# Variants of a minibinder against a bacterial DsrE family protein

The target is a bacterial DsrE family protein.

Target sequence: MKKILIILLLACAILHAEEETAQVVYDLTTGNLKTFERKLLKGVVANKAHYEGKLKELNVVVVIHGGAYKFFTKDPIHSIFKRDNALMENHKTLAKRIKSMVKNYDVEFLMCGAGMSKNKLQAKDIYSFVKIIPNSTIGLIDKQNEGYAYIPIGD

Starting binder sequence: MSEIEAILYAMSDEDLEILAEILRRAIDALSRGPSSEDSDRIIRQGKLYIKVIDMIIAENAAAQ

The two are predicted to dock like this:
């Protein structure tokens, strides 16, 4: 009886406590699949786990530009990326992992719209959960001004 | 280590399961109501603590 009341009071204290968060924006430019898998897909999961173990949420935003457009293209076989053999062999598995980053890890993906025409891409060619922004520079500036730590992932 | 974190690691698995269930029920109730900044913050907080509680229980099981 007294034990359950103490546990209820603890639950109230948890739910009323000030939320503790950390924030990171990834400047994603790599076109290399192994780098993308290791530094972004695995890295975000590991970093979120680190902060969650300290009772903190890690808010993750990814700005997509440079060589990284290929990884967010729905149908890469009908794109300018069709000759990227690593992408062709892995894109179905990669799609599942990227969707998991959104669904299970609340990652926000922002794509530089300015670079889409150079890559022969229209909004319909990109996963629907990816938000198209005017350009990567503004996205990176805005997030850093909001207090996000900056981590580049490039070649 | 925070005061709350230290308390969680001192709790029995039975008490942790009770705490997690209380948090799940509170989150469920808030999720059925209107969304707001306050309710969304409380839901995120509760989900975070449930993940940590589940992790502690898993660690305790692995240590046996």
């Amino acid at each position: 009886m007294k034990k359950i009341l103490i546990i209820l009071l603890l639950a109230c204290a948890i739910l009323h406590a000030e939320e503790e968060t950390a924030q990171v924006v990834y400047d994603l430019t790599t076109g290399n699949l192994k780098t993308f898998e290791r530094k972004l897909l695995k890295g975000v999961v590991a970093n979120k786990a680190h902060y969650e173990g300290k009772l903190k949420e890690l808010n993750v935003v990814v700005v997509i530009h440079g060589g990284a457009y290929k990884f967010f293209t729905k149908d890469p076989i009908h794109s300018i990326f069709k000759r990227d053999n690593a992408l062709m062999e892995n894109h179905k598995t990669l799609a599942k992992r990227i969707k998991s980053m959104v669904k299970n890890y609340d990652v926000e993906f922002l794509m530089c719209g300015a670079g889409m025409s150079k890559n022969k891409l229209q909004a319909k060619d990109i996963y629907s959960f990816v938000k198209i922004i005017p350009n990567s520079t503004i996205g990176l500036i805005d997030k850093q001004n909001e207090g996000y730590a900056y981590i580049p992932i490039g070649d | 280590m925070s005061e709350i974190e230290a308390i969680l690691y001192a709790m029995s698995d039975e008490d942790l399961e009770i705490l997690a269930e209380i948090l799940r029920r509170a989150i469920d109730a808030l999720s059925r109501g209107p969304s707001s900044e306050d309710s969304d913050r409380i839901i995120r907080q509760g989900k975070l603590y449930i993940k940590v509680i589940d992790m502690i229980i898993a660690e305790n099981a692995a240590a046996q």

All structures and binding effects described here are computed predictions, not measurements.

1. L19F is made in the starting binder, which is the reference until a variant improves on it. Leu19, in binder helix 2, lies against target Ile7, Leu10, Ala11 and Ile14. The replacement is expected to hurt. No reliable complex emerges, possibly because an aromatic ring fits poorly among these aliphatic residues.

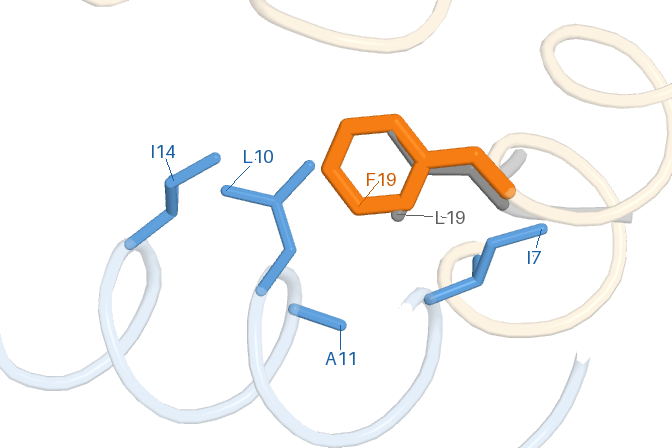
L19F, with the old side chain in gray, the new one in orange, and target Ile7, Leu10, Ala11 and Ile14 in blue. The close-ups each come from a single predicted structure, whose polar contacts are dashed; the text counts only contacts that most of the models share.

2. L23A+I42L alters Leu23 in helix 2, which touches target Ala11 and Leu15, and Ile42 in helix 3, which also meets Leu15. Binding is expected to suffer. The binder's placement becomes uncertain. Alanine may cover too little hydrophobic surface, though either replacement could be responsible.

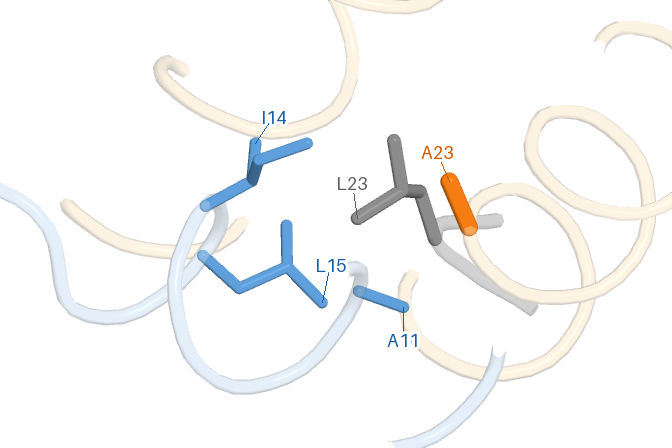
L23A beside target Ala11, Ile14 and Leu15.

3. R44K+K51R changes Arg44 and Lys51 in helix 3, which form salt bridges with target Glu19 and Glu52, respectively. The exchange is expected to hurt. It yields no dependable structure despite preserving both charges, suggesting that side-chain reach or shape matters too.

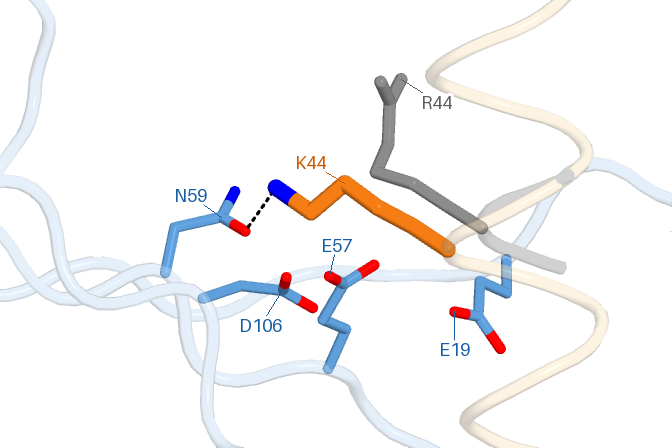
R44K with target Glu19, Glu57, Asn59 and Asp106.

4. R41Y replaces a helix 3 arginine resting against target Glu19. This is expected to hurt greatly. The binder has no clear docking position, perhaps because a positive charge is lost beside the target's acidic loop.

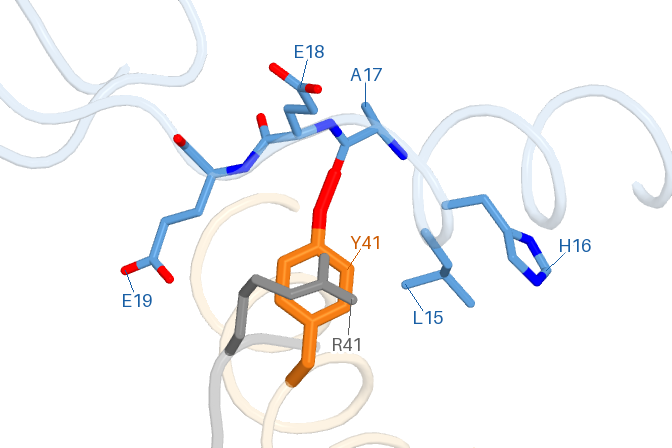
R41Y alongside target Leu15 through Glu19.

5. I7G+A26L changes Ile7 in binder helix 1 and Ala26 in helix 2, which only graze target Leu10 and Leu15, respectively. Little change is expected, and neither replacement is kept. Leu26 now rests on target Leu15, and binder Ile4 reaches target Leu10 and Ala13. Lost packing on target Ala11 and a lost hydrogen bond to the target Ile14 backbone may offset these gains.

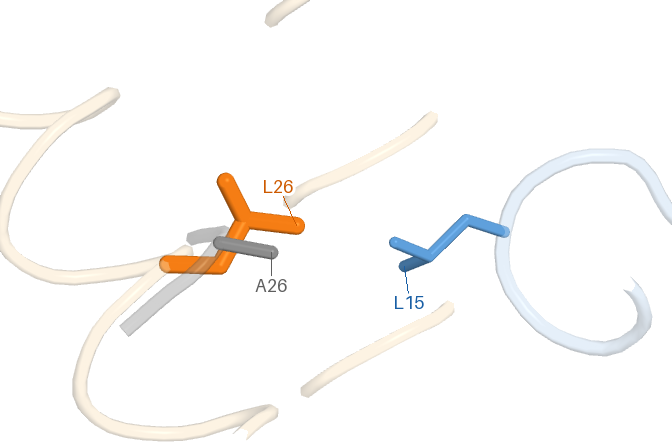
A26L next to target Leu15.

6. L19W+R44Y replaces the leucine seated among target Ile7, Leu10, Ala11 and Ile14 and the arginine paired with target Glu19. The combination is expected to hurt badly. No trustworthy arrangement results. Crowding by tryptophan and loss of the salt bridge are both plausible causes.

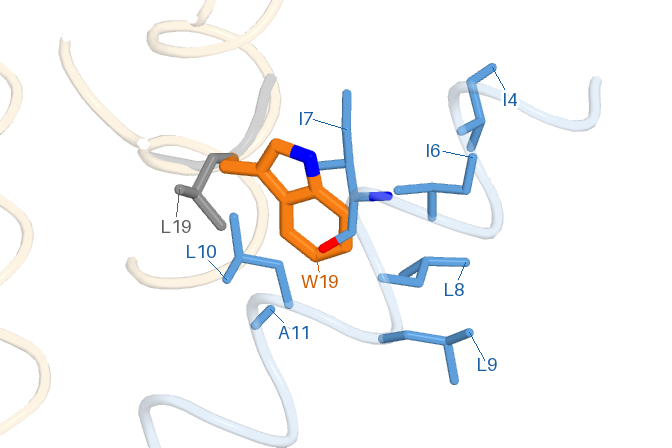
L19W, superimposed on the reference pose, with target residues including Ile7, Leu10 and Ala11.

7. D15Y+Q45M affects helices 2 and 3. Binder Asp15 forms a salt bridge with target Lys3 and touches target Ile7, while Gln45 contacts target Ile14 and hydrogen-bonds to its backbone. Considerable harm to binding is expected. The new contacts are uncertain, but neither new side chain can reproduce its predecessor's polar interaction, which may contribute.

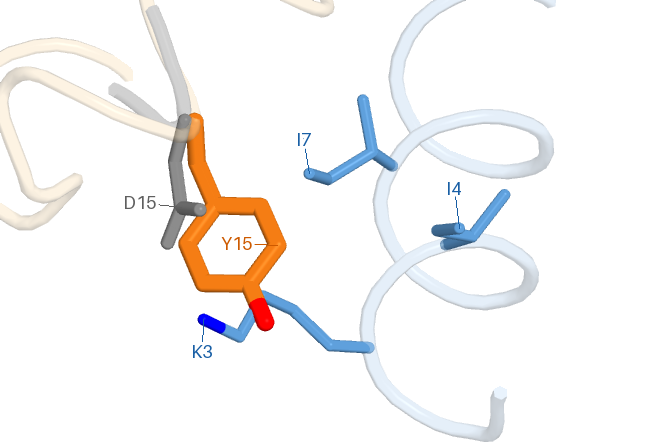
D15Y, overlaid on the reference pose, with target Lys3, Ile4 and Ile7.

8. M1S+Y49T replaces the N-terminal Met1, which has no stable target contact, and Tyr49 in helix 3, which touches target Ile14 and Leu55. The pair is expected to help, and this variant becomes the reference. Ser1 hydrogen-bonds through its backbone to target Glu20. Thr49 retains only the Ile14 contact, while binder Ile4 takes over from Glu5 against target Leu55. The benefit could come from the new bond, reduced bulk at position 49, or both.

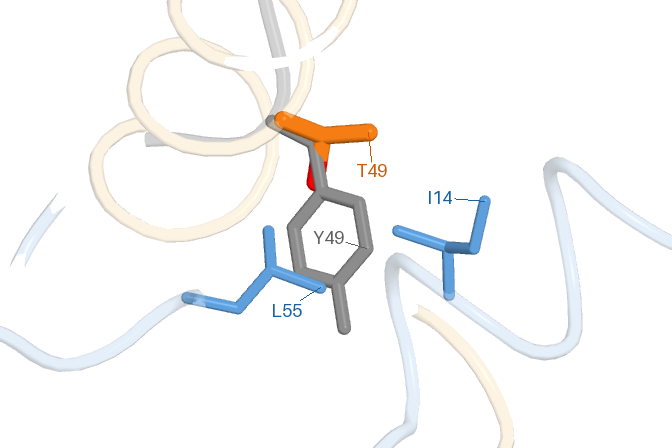
Y49T with target Ile14 and Leu55.

9. R41Y is applied to the new reference, where Arg41 still lies against target Glu19. Again it is expected to hurt severely. The complex cannot be modelled reliably in either background, which supports a need for arginine's charge or flexible reach.

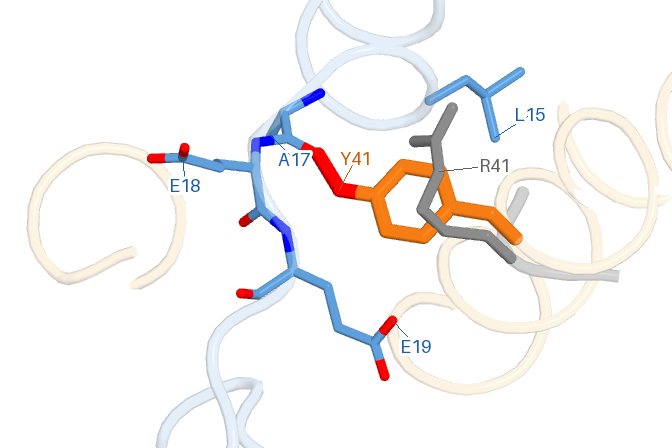
R41Y near target Leu15, Ala17, Glu18 and Glu19.

10. E5N changes a helix 1 glutamate that now only brushes target Gly53, Lys54 and Leu55. It is expected neither to help nor to hurt, and is not retained. Asn5 remains just as peripheral, which probably explains the indifference, although binder Leu48 loses contact with target Glu57.

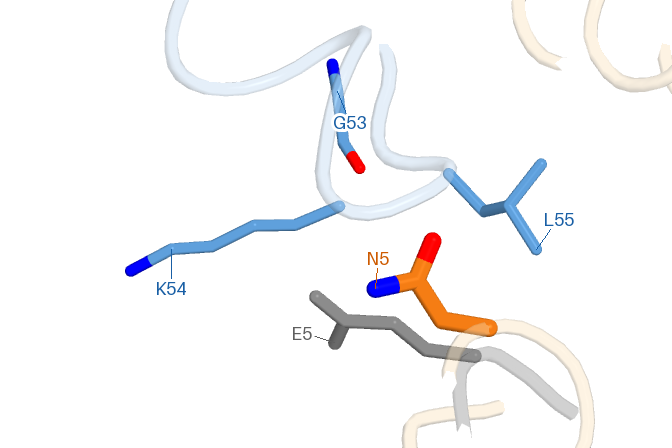
E5N beside target Gly53, Lys54 and Leu55.

11. I42S+Q45K alters helix 3, where Ile42 rests on target Leu15 and Gln45 on target Ile14. Together the replacements are expected to help, and both are carried forward. Ser42 still touches Leu15 and adds a hydrogen bond to its backbone, while Lys45 lies against target Glu19. Binder Glu5 and Leu8 also meet target Lys54 and Leu55, respectively. The hydrogen bond and the positive charge near the acidic loop may both contribute.

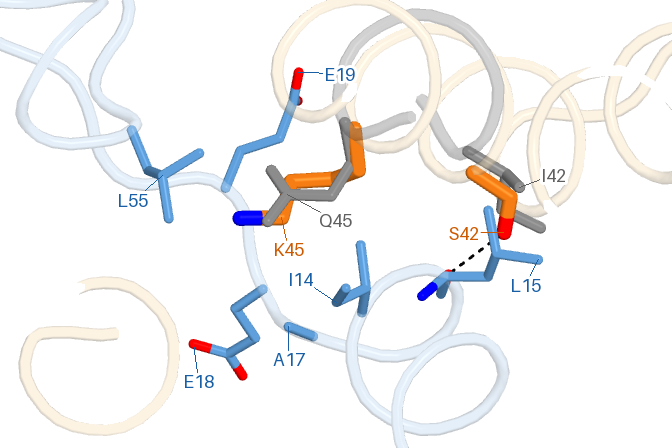
I42S+Q45K with target residues including Ile14, Leu15 and Glu19.

12. E5L replaces the helix 1 glutamate, which now touches target Lys54. Leucine is expected to help here and enters the reference. Leu5 settles against target Leu55, while binder Leu8 loses that contact. Since asparagine made no difference in the earlier background, hydrophobic packing is a likelier explanation than removal of the charge alone.

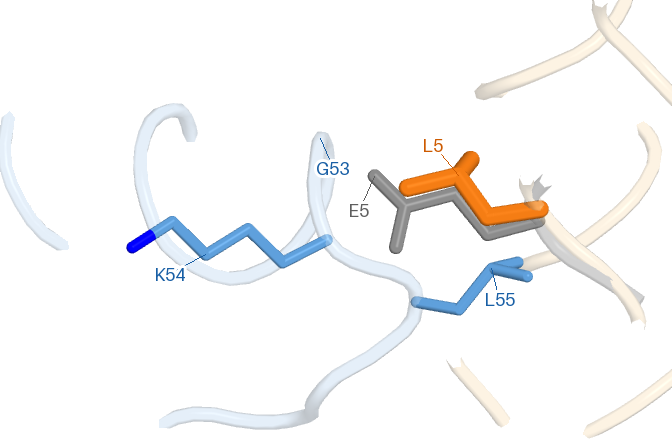
E5L with target Gly53, Lys54 and Leu55.

13. L5V+R41D changes the binder's Leu5, against target Leu55, and Arg41, against target Glu19. This variant is expected to hurt binding. Val5 touches target Lys54 and Leu55, and binder Ile18 reaches target Ile4, but Asp41 puts a negative charge close to Glu19. Repulsion would fit the R41Y results, though the valine's effect is not isolated.

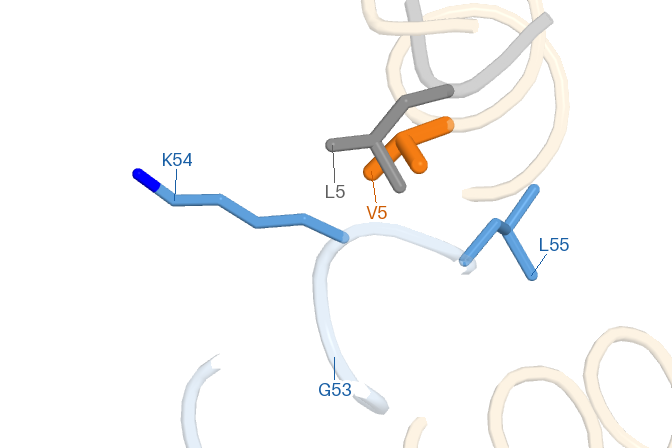
L5V near target Gly53, Lys54 and Leu55.

14. S1N+L19W replaces the serine hydrogen-bonded to target Glu20 and the leucine facing target Ile7, Leu10, Ala11 and Ile14. These changes are expected to hurt substantially. Asn1 bonds to Glu20 and the target Leu55 backbone, while Trp19 keeps the leucine's partners and bonds to the target Ile7 backbone. However, binder Met11, Ile22 and Lys45 lose contact with target Leu10, Ile7 and Glu19, respectively. Tryptophan may wedge its neighbors away, consistent with the other aromatic variants at position 19, although Asn1 could share the blame.

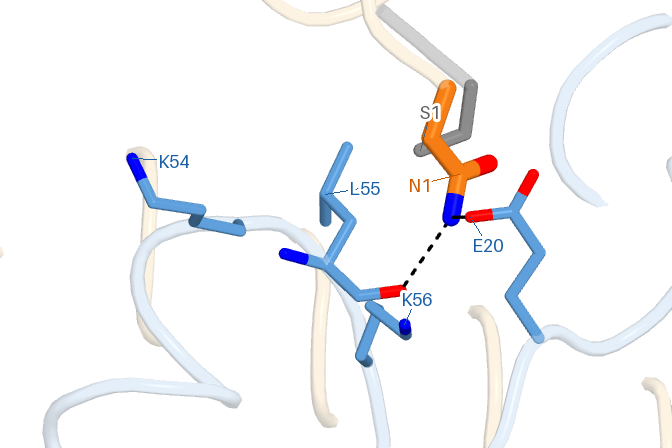
S1N with target Glu20, Lys54, Leu55 and Lys56.

15. L23P+L48F alters Leu23, which touches target Ala11 and Leu15, and Leu48 in helix 3, which sits among target Glu52, Leu55, Lys56 and Glu57. Binding is expected to suffer heavily. The modelled placement is unreliable. Proline probably disturbs helix 2, and phenylalanine may also be too bulky.

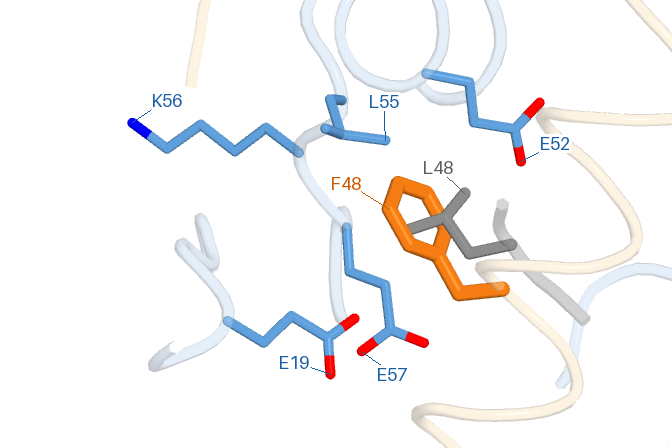
L48F with target Glu19, Glu52, Leu55, Lys56 and Glu57.

16. T49I replaces the helix 3 threonine lying against target Ile14. Isoleucine is expected to hurt. It adds contact with target Leu55, but binder Lys45 shifts from target Glu19 to Ile14, and binder Val52 leaves target Gly53. A larger residue here may compromise neighboring contacts, in keeping with the result for the variant that removed Tyr49.

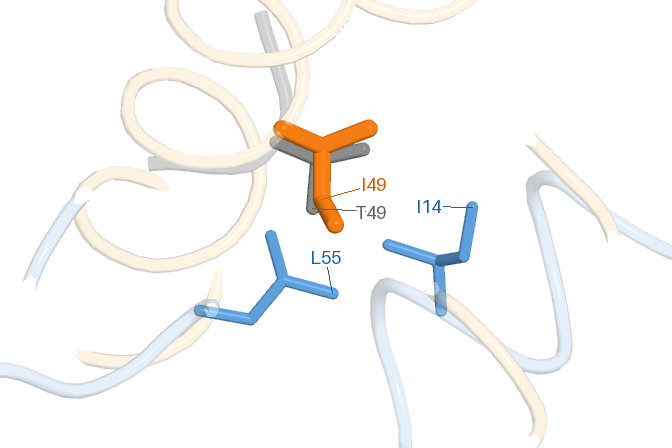
T49I beside target Ile14 and Leu55.

17. R44M+K45E changes Arg44, which forms a salt bridge with target Glu19, and Lys45, which rests against the same glutamate. The pair is expected to hurt greatly. Met44 touches target Glu57, which binder Leu48 no longer contacts, and Glu45 only skims target Ile14 and the Ala17 to Glu20 stretch. The likely cause is a switch from attraction to repulsion at this acidic surface.

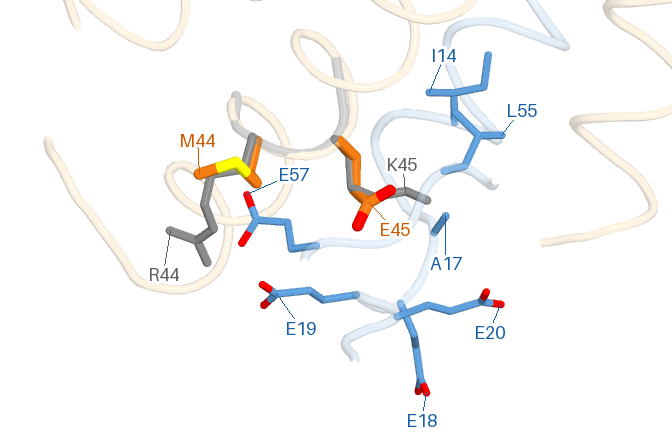
R44M+K45E with target residues including Glu18, Glu19, Glu20 and Glu57.

18. L48E replaces the helix 3 leucine nestled among target Glu52, Leu55, Lys56 and Glu57. It is expected to hurt badly. Glu48 retains only the Leu55 contact, probably because a carboxylate packs poorly here and is repelled by the nearby target glutamates.

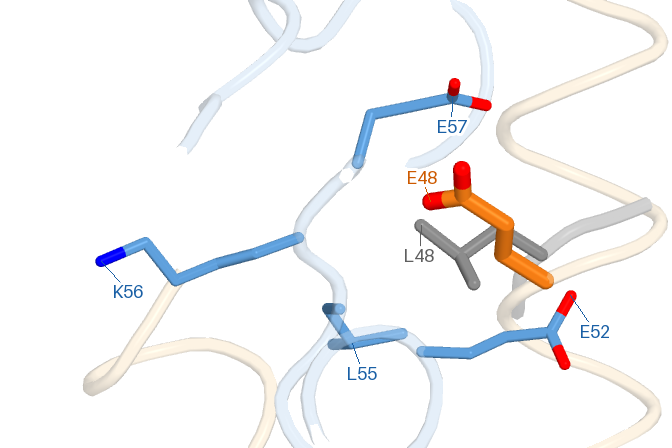
L48E with target Glu52, Leu55, Lys56 and Glu57.

The best design overall is variant 12, which carries M1S+E5L+I42S+Q45K+Y49T. It is predicted to bind far better than the starting binder, and its interface is modelled with confidence.

Final binder sequence: SSEILAILYAMSDEDLEILAEILRRAIDALSRGPSSEDSDRSIRKGKLTIKVIDMIIAENAAAQ

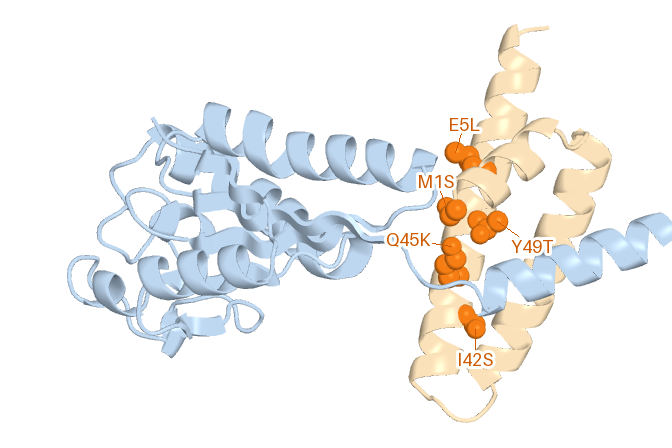
The whole final complex, with the target in pale blue, the binder in pale orange and side chains that differ from the start as orange spheres.

The predictions favor an aliphatic binder face along the target helix from Ile7 to Leu15, supplied mainly by binder Ile4, Met11, Ile18, Leu19, Ile22 and Leu23. Around target Leu55, they favor leucines at binder positions 5 and 48. Target Glu19 is best matched by the positive side chains of Arg41, Arg44 and Lys45, while binder Asp15 and Lys51 provide salt bridges to target Lys3 and Glu52. Small polar residues suit binder positions 1, 42 and 49, although the benefit of each serine appears only alongside another replacement.

The predictions disfavor aromatic residues at binder positions 19 and 41, glutamate at 48 and isoleucine at 49. Paired replacements also argue, less directly, against negative charge at 41 or 45 and against alanine or proline at 23.